User: The target is an OmpA-like domain-containing protein from a Deltaproteobacteria bacterium.

Target sequence: MIRQGSGLAVLSLTLGVAGSMGCPSAYERTYNRETQRLETQQKEETEQERAAHAEAQKYAAVAYFDVGSAELRPASQRELDWFVKQMEPYPKAVIEVNGFADSTGGEATNQALSKERADTVANYLESKGIESSRIVTQAFSTQFPAASNESTQGRRNNRRVEVTVR

Starting minibinder: GKFTEKDRERLYERMDEWMEKNADNFDEEEFKREFMKMMEQFGGDVDPEDMMVMMQHLMLRMYRRYREREQ

How does this design sit?

Reply: All structures and outcomes here are computed, not measured. The binder's third helix lies across the target's strands and a neighbouring helix. Binder Val53, His57 and Leu60 form the centre, while binder Asp47, Glu49 and Asp50 pair with target Arg73 or Arg78. From the binder's first helix, Arg8 and Tyr12 reach target Glu79 and Trp82. Each step mutates the incumbent, the best binder so far.

User: Evaluate Asp50 to Leu with Arg64 to Gln: better binder, worse, or equivalent?

Reply: Far worse, as predicted, with no reliable pose. Leucine cannot keep the salt bridge to target Arg78, and glutamine may fall short of the backbone at target Gln57 and Val165. Either loss could matter.

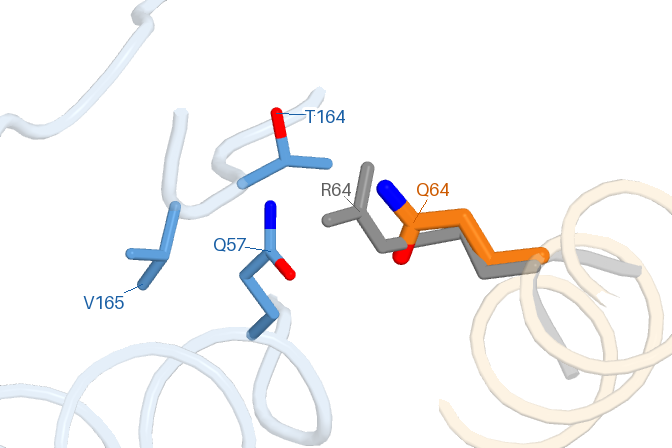
Arg64 to Gln is overlaid on the incumbent's pose near target Gln57, Thr164 and Val165, with the old side chain gray, the new orange and the target blue. Only one of the repeated predictions is pictured each time, with dashes for its possible hydrogen bonds; only those that persist from model to model count as bonds in the text.

User: Would Arg8 to Phe, Leu11 to Met and Glu20 to Lys be worth keeping?

Reply: No, predicted binding declines sharply and the placement becomes uncertain. Of these binder residues, only Arg8 has steady target contacts, so losing its salt bridge to target Glu79 is a plausible cause.

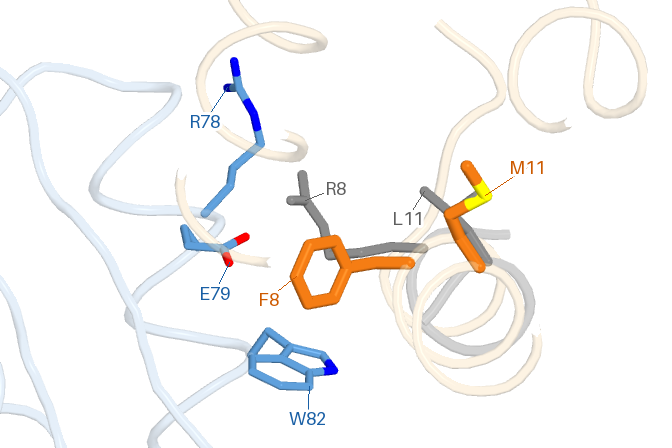
Arg8 to Phe and Leu11 to Met are overlaid near target Arg78, Glu79 and Trp82.

User: What do Glu49 to His and Met52 to His do to affinity?

Reply: They lower predicted affinity greatly, leaving no dependable pose. Histidine, mostly neutral, probably replaces the acid poorly beside target Arg73. Binder Met52 only grazes the target, though its mutation may contribute.

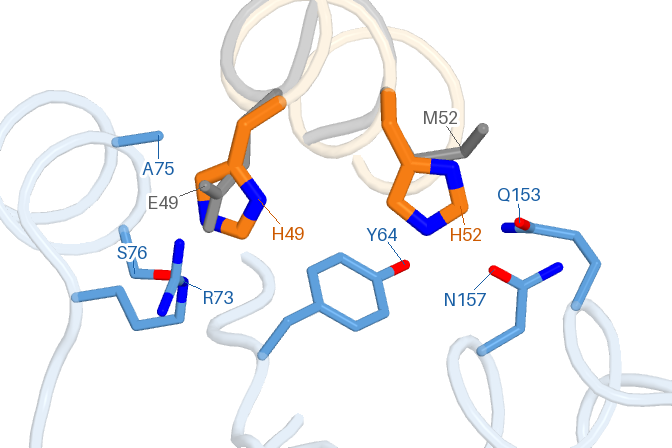
Glu49 to His and Met52 to His are overlaid near target Tyr64, Arg73 and Gln153.

User: Would Arg8 to Tyr with Asp47 to Ala hurt the grip?

Reply: Yes, modelled binding weakens severely, with no convincing arrangement. The mutations remove the charges that pair with target Glu79 and Arg78, which may help hold the binder in place.

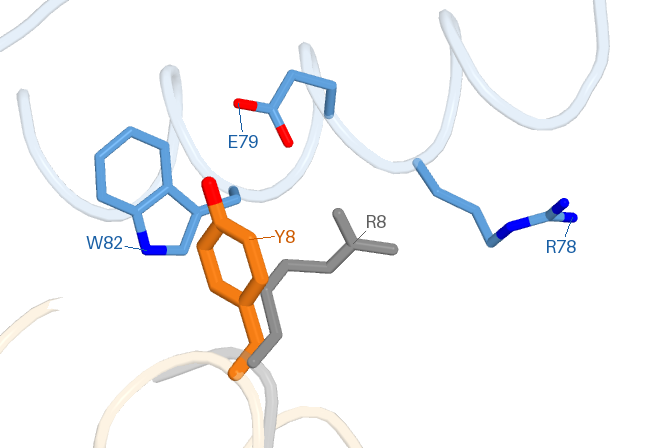
Arg8 to Tyr is overlaid near target Arg78, Glu79 and Trp82.

User: True or false: Tyr12 to Gln, Glu49 to Asp and Gln56 to Ala would outperform the incumbent.

Reply: False, the variant is predicted to underperform badly. It gives up the ring against target Glu79 and Trp82 and shortens the side chains facing target Arg73 and Tyr64. Its pose is too uncertain to show which matters.

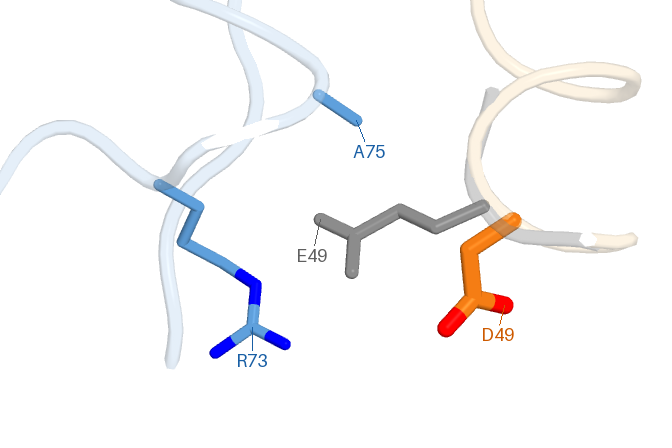
Glu49 to Asp is overlaid near target Arg73 and Ala75.

User: Is Tyr12 to Val with His57 to Asn and Glu68 to Ser a downgrade?

Reply: No, computationally a lateral move, so the incumbent stays. Valine still touches target Trp82 but loses the hydrogen bond to target Glu79. Asparagine bonds to the backbone of target Val62, replacing histidine's bonds to target Ala60 and Glu79, and serine makes no lasting contact. Neither original ring appears indispensable.

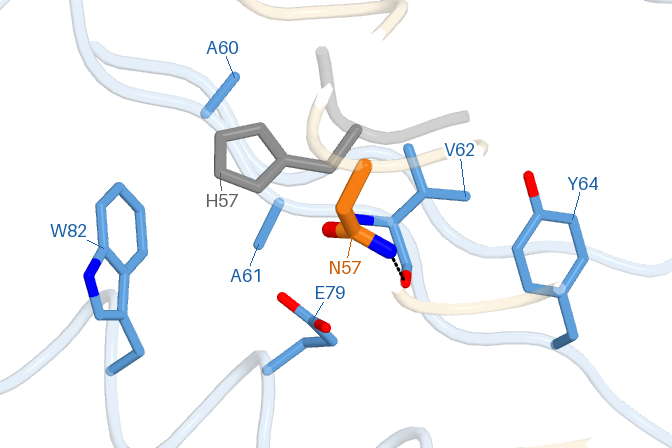
His57 to Asn is shown with target Ala60, Val62 and Glu79.

User: Evaluate Glu9 to Tyr, Met54 to Arg and Glu68 to Gly: better, worse, or equivalent?

Reply: A far worse predicted binder, without a trustworthy pose. Tyrosine cannot keep the salt bridge to target Lys85, arginine adds charge near the interface centre, and glycine may loosen the helix.

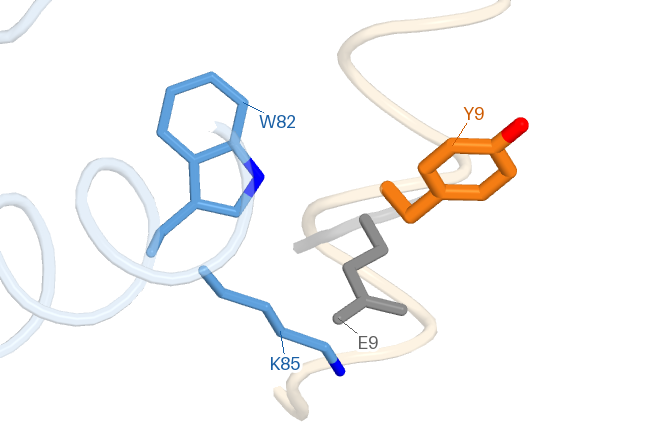
Glu9 to Tyr is overlaid near target Trp82 and Lys85.

User: Would Tyr12 to Glu with Arg61 to Tyr be worth adopting?

Reply: No, expected binding falls steeply and docking is uncertain. Glutamate may repel target Glu79, while tyrosine may not reproduce arginine's hydrogen bond to the backbone of target Lys58.

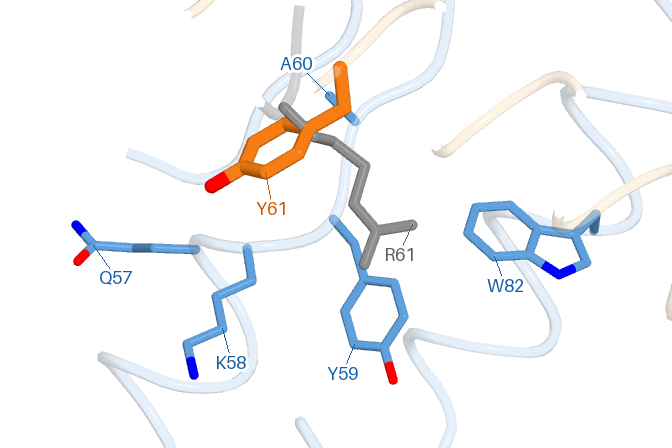
Arg61 to Tyr is shown with target Lys58, Tyr59 and Ala60.

User: What do Gln56 to Lys, Leu60 to Arg and Arg61 to Leu do to affinity?

Reply: They lower it sharply in the prediction, and no clear pose emerges. Binder Leu60 rests on target Ala60 and Val62, a nonpolar patch that probably suits arginine poorly. The other mutations put contacts with target Tyr64 and Lys58 at risk.

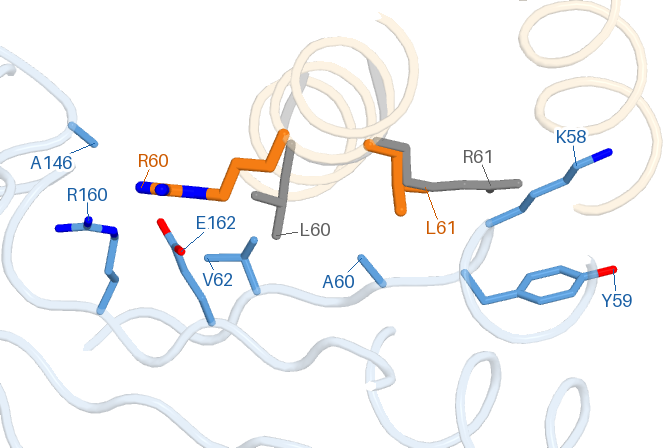
Leu60 to Arg and Arg61 to Leu are overlaid near target Lys58, Ala60 and Val62.

User: Would Asp50 to Ile, Gln56 to Val and Arg64 to Asn hurt the grip?

Reply: Yes, the predicted grip is much weaker and the placement unreliable. Position 50 again loses its charge opposite target Arg78, and position 64 its reach toward the target backbone. All the replacements also tend to be awkward on an exposed helix.

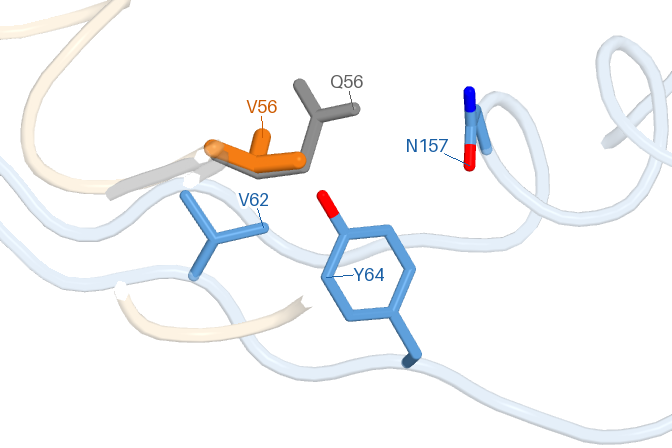
Gln56 to Val is overlaid near target Val62, Tyr64 and Asn157.

User: True or false: Gln56 to Met with His57 to Tyr would beat the incumbent.

Reply: False, it is expected to fall far behind, with no settled pose. Binder His57 fits among target Ala60, Ala61, Glu79 and Trp82, where tyrosine may be too large. Methionine's effect cannot be separated out.

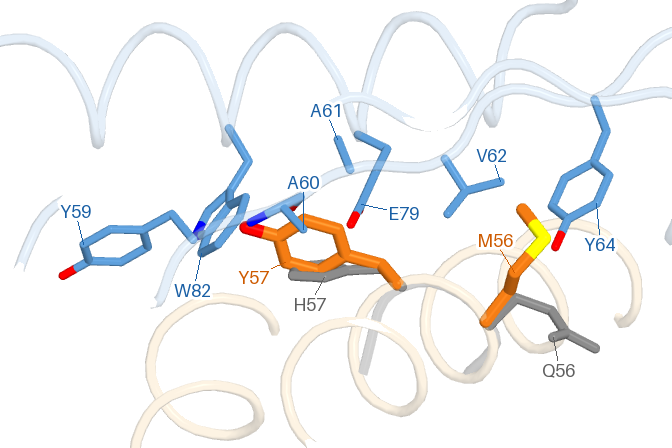
His57 to Tyr and Gln56 to Met are overlaid near target Tyr64, Glu79 and Trp82.

User: Should Tyr12 to Gln with Gly43 to Asp be considered a downgrade?

Reply: Yes, a large predicted downgrade, with the pose in doubt. Tyrosine's contacts with target Glu79 and Trp82 may be missed here. Binder Gly43 has no steady partner, but replacing it could strain its loop.

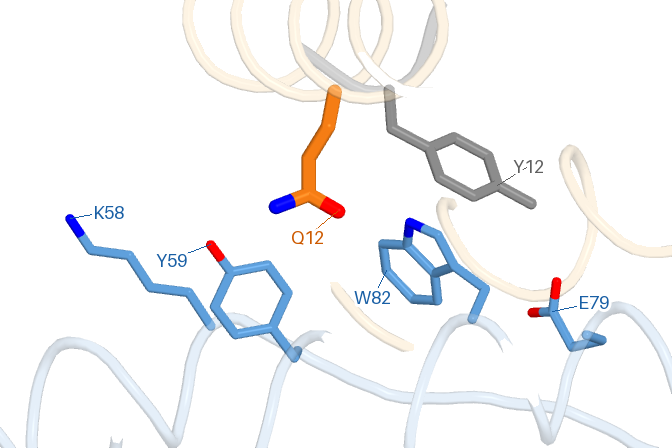
Tyr12 to Gln is shown with target Tyr59, Glu79 and Trp82.

User: Evaluate Glu49 to Asp, Gln56 to Ala and Glu68 to Met: better, worse, or equivalent?

Reply: A better predicted binder, and the new incumbent. Aspartate keeps the salt bridge to target Arg73. Alanine touches target Val62 as well as Tyr64, and binder Met52 now rests against target Asn157, so a small, helix-friendly residue may improve the fit. Binder Met68 has no steady contact. The earlier failure with the same mutations at 49 and 56 included Tyr12 to Gln, which casts suspicion on that change.

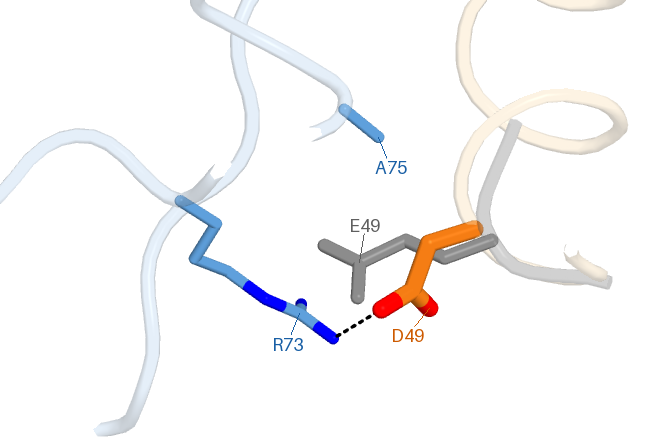
Glu49 to Asp is shown with target Arg73 and Ala75.

User: Would Arg8 to Gln, Tyr12 to Met and His57 to Leu be worth keeping?

Reply: No, computed binding drops heavily, without a credible pose. Each original side chain makes a salt bridge or hydrogen bond to target Glu79, so that acid is probably left short of polar partners.

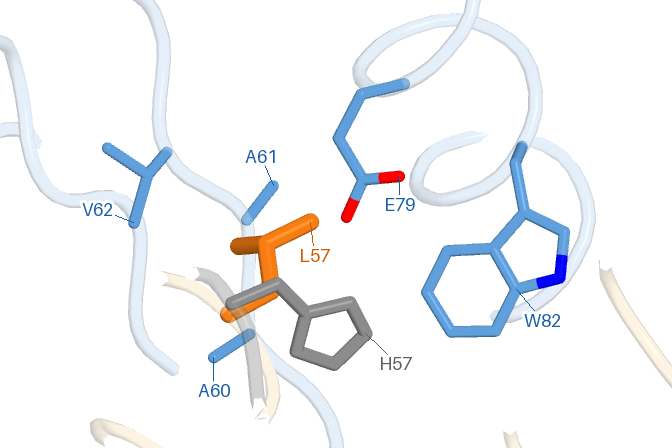
His57 to Leu is overlaid near target Ala61, Glu79 and Trp82.

User: What do Asp49 to Glu and Glu70 to Ile do to affinity?

Reply: They lower predicted affinity. Glutamate keeps the salt bridge to target Arg73 and adds packing there and on target Ala75, while binder position 70 stays off the interface. The contacts do not explain the decline.

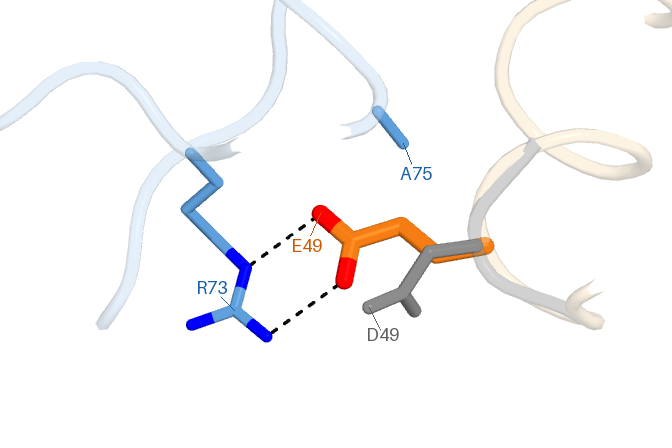
Asp49 to Glu is shown with target Arg73 and Ala75.

User: Would Leu60 to Tyr, Arg61 to Gln and Glu70 to Met hurt the grip?

Reply: Yes, modelled binding is far weaker. Tyrosine loses leucine's contacts with target Val62 and Glu162, and binder Arg64 lets go of target Thr164 and Val165. Glutamine preserves the bond to the backbone of target Lys58 and methionine has no steady partner, so a poorly fitting ring is the likeliest explanation.

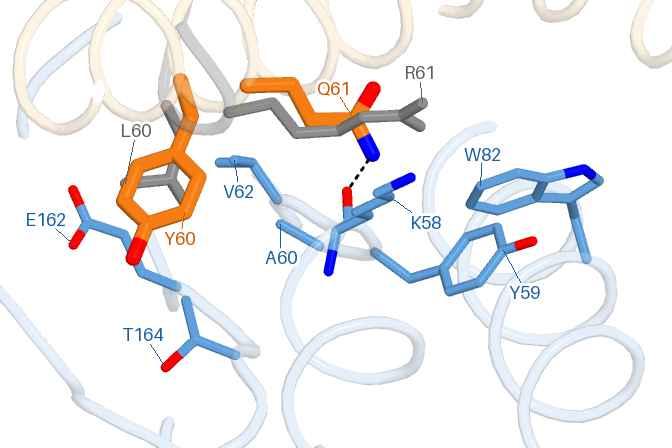
Leu60 to Tyr and Arg61 to Gln are shown with target Lys58, Val62 and Thr164.

User: True or false: Tyr12 to Gln with Glu70 to Gln would outperform the incumbent.

Reply: False, predicted binding is far poorer and the pose unresolved. Binder Glu70 lies off the interface, suggesting that this incumbent relies on tyrosine's contacts with target Glu79 and Trp82.

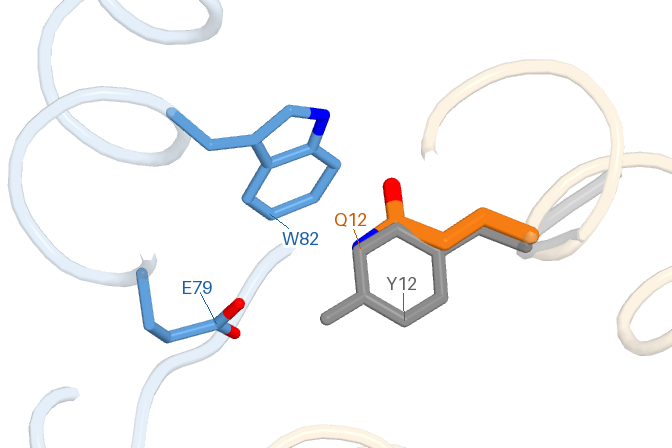
Tyr12 to Gln is overlaid near target Glu79 and Trp82.

User: Is Met52 to Glu with His57 to Ser a downgrade?

Reply: No, a predicted upgrade, and it becomes the incumbent. Glutamate stays against target Tyr64 while adding a salt bridge to target Arg156 and a hydrogen bond to target Gln153. Serine keeps a hydrogen bond to target Glu79 and shifts the backbone bond from target Ala60 to Val62. Both charge pairing and a compact polar centre may help.

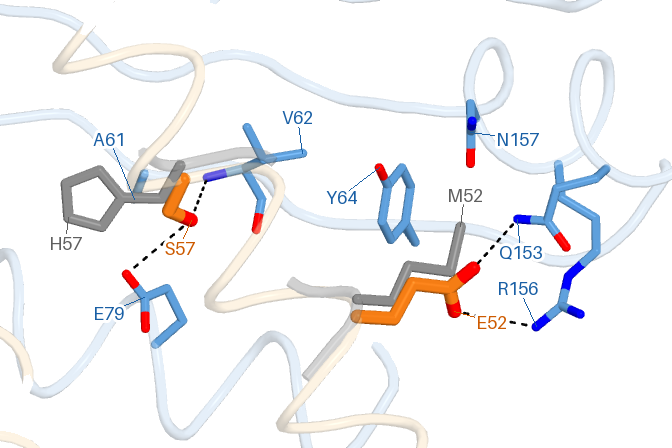
His57 to Ser and Met52 to Glu are shown with target Val62, Glu79, Gln153 and Arg156.

User: Evaluate Tyr12 to Gln, Leu58 to Tyr and Met59 to Leu: better, worse, or equivalent?

Reply: About equivalent in predicted binding, so the incumbent stays. Glutamine hydrogen-bonds to target Trp82 and Gln86 instead of Glu79, and the other new residues make no steady contact. Binder Glu5 gains a salt bridge to target Lys85 as binder Asp49 loses its own. The cost of glutamine at 12 apparently depends on the surrounding sequence.

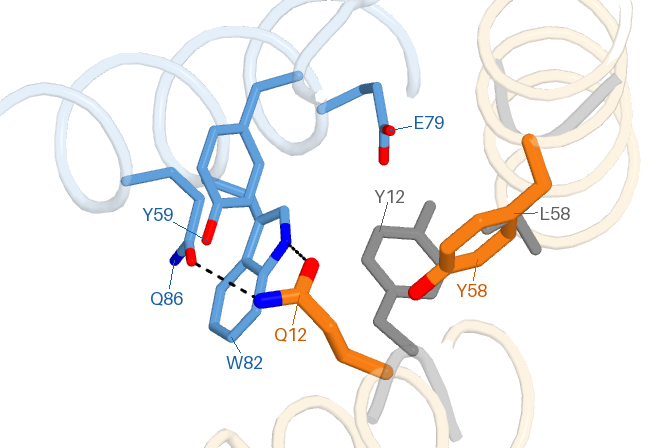
Tyr12 to Gln and Leu58 to Tyr are shown with target Glu79, Trp82 and Gln86.

User: Which design is best overall?

Reply: The one carrying Glu49 to Asp, Met52 to Glu, Gln56 to Ala, His57 to Ser and Glu68 to Met. It has a confidently modelled interface and is predicted to bind far better than the start.

Its sequence: GKFTEKDRERLYERMDEWMEKNADNFDEEEFKREFMKMMEQFGGDVDPDDMEVMMASLMLRMYRRYRMREQ

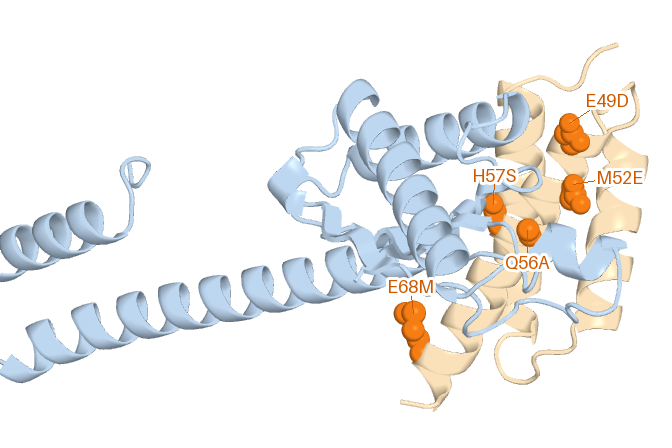
The final complex shows the target in pale blue and the binder in pale orange, with mutated side chains as orange spheres.

User: What does this target want from a binder?

Reply: The predictions favor acids at binder positions 47, 49, 50 and 52, facing target Arg73, Arg78 and Arg156, and at 9, facing target Lys85. In the centre they favor modest nonpolar side chains, binder Val53, Ala56 and Leu60, over target Val62 and Tyr64, with a small hydrogen-bonding residue at binder 57. That residue joins binder Arg8 and Tyr12 around target Glu79, while binder Arg61 and Arg64 reach the target backbone.

They disfavor removing those charge pairs, stripping polar partners from target Glu79, tyrosine at binder 57 or 60, and arginine at 60. Binder Tyr12 is replaceable only in some settings. Since the mutations all come in groups, each single-position preference remains an inference.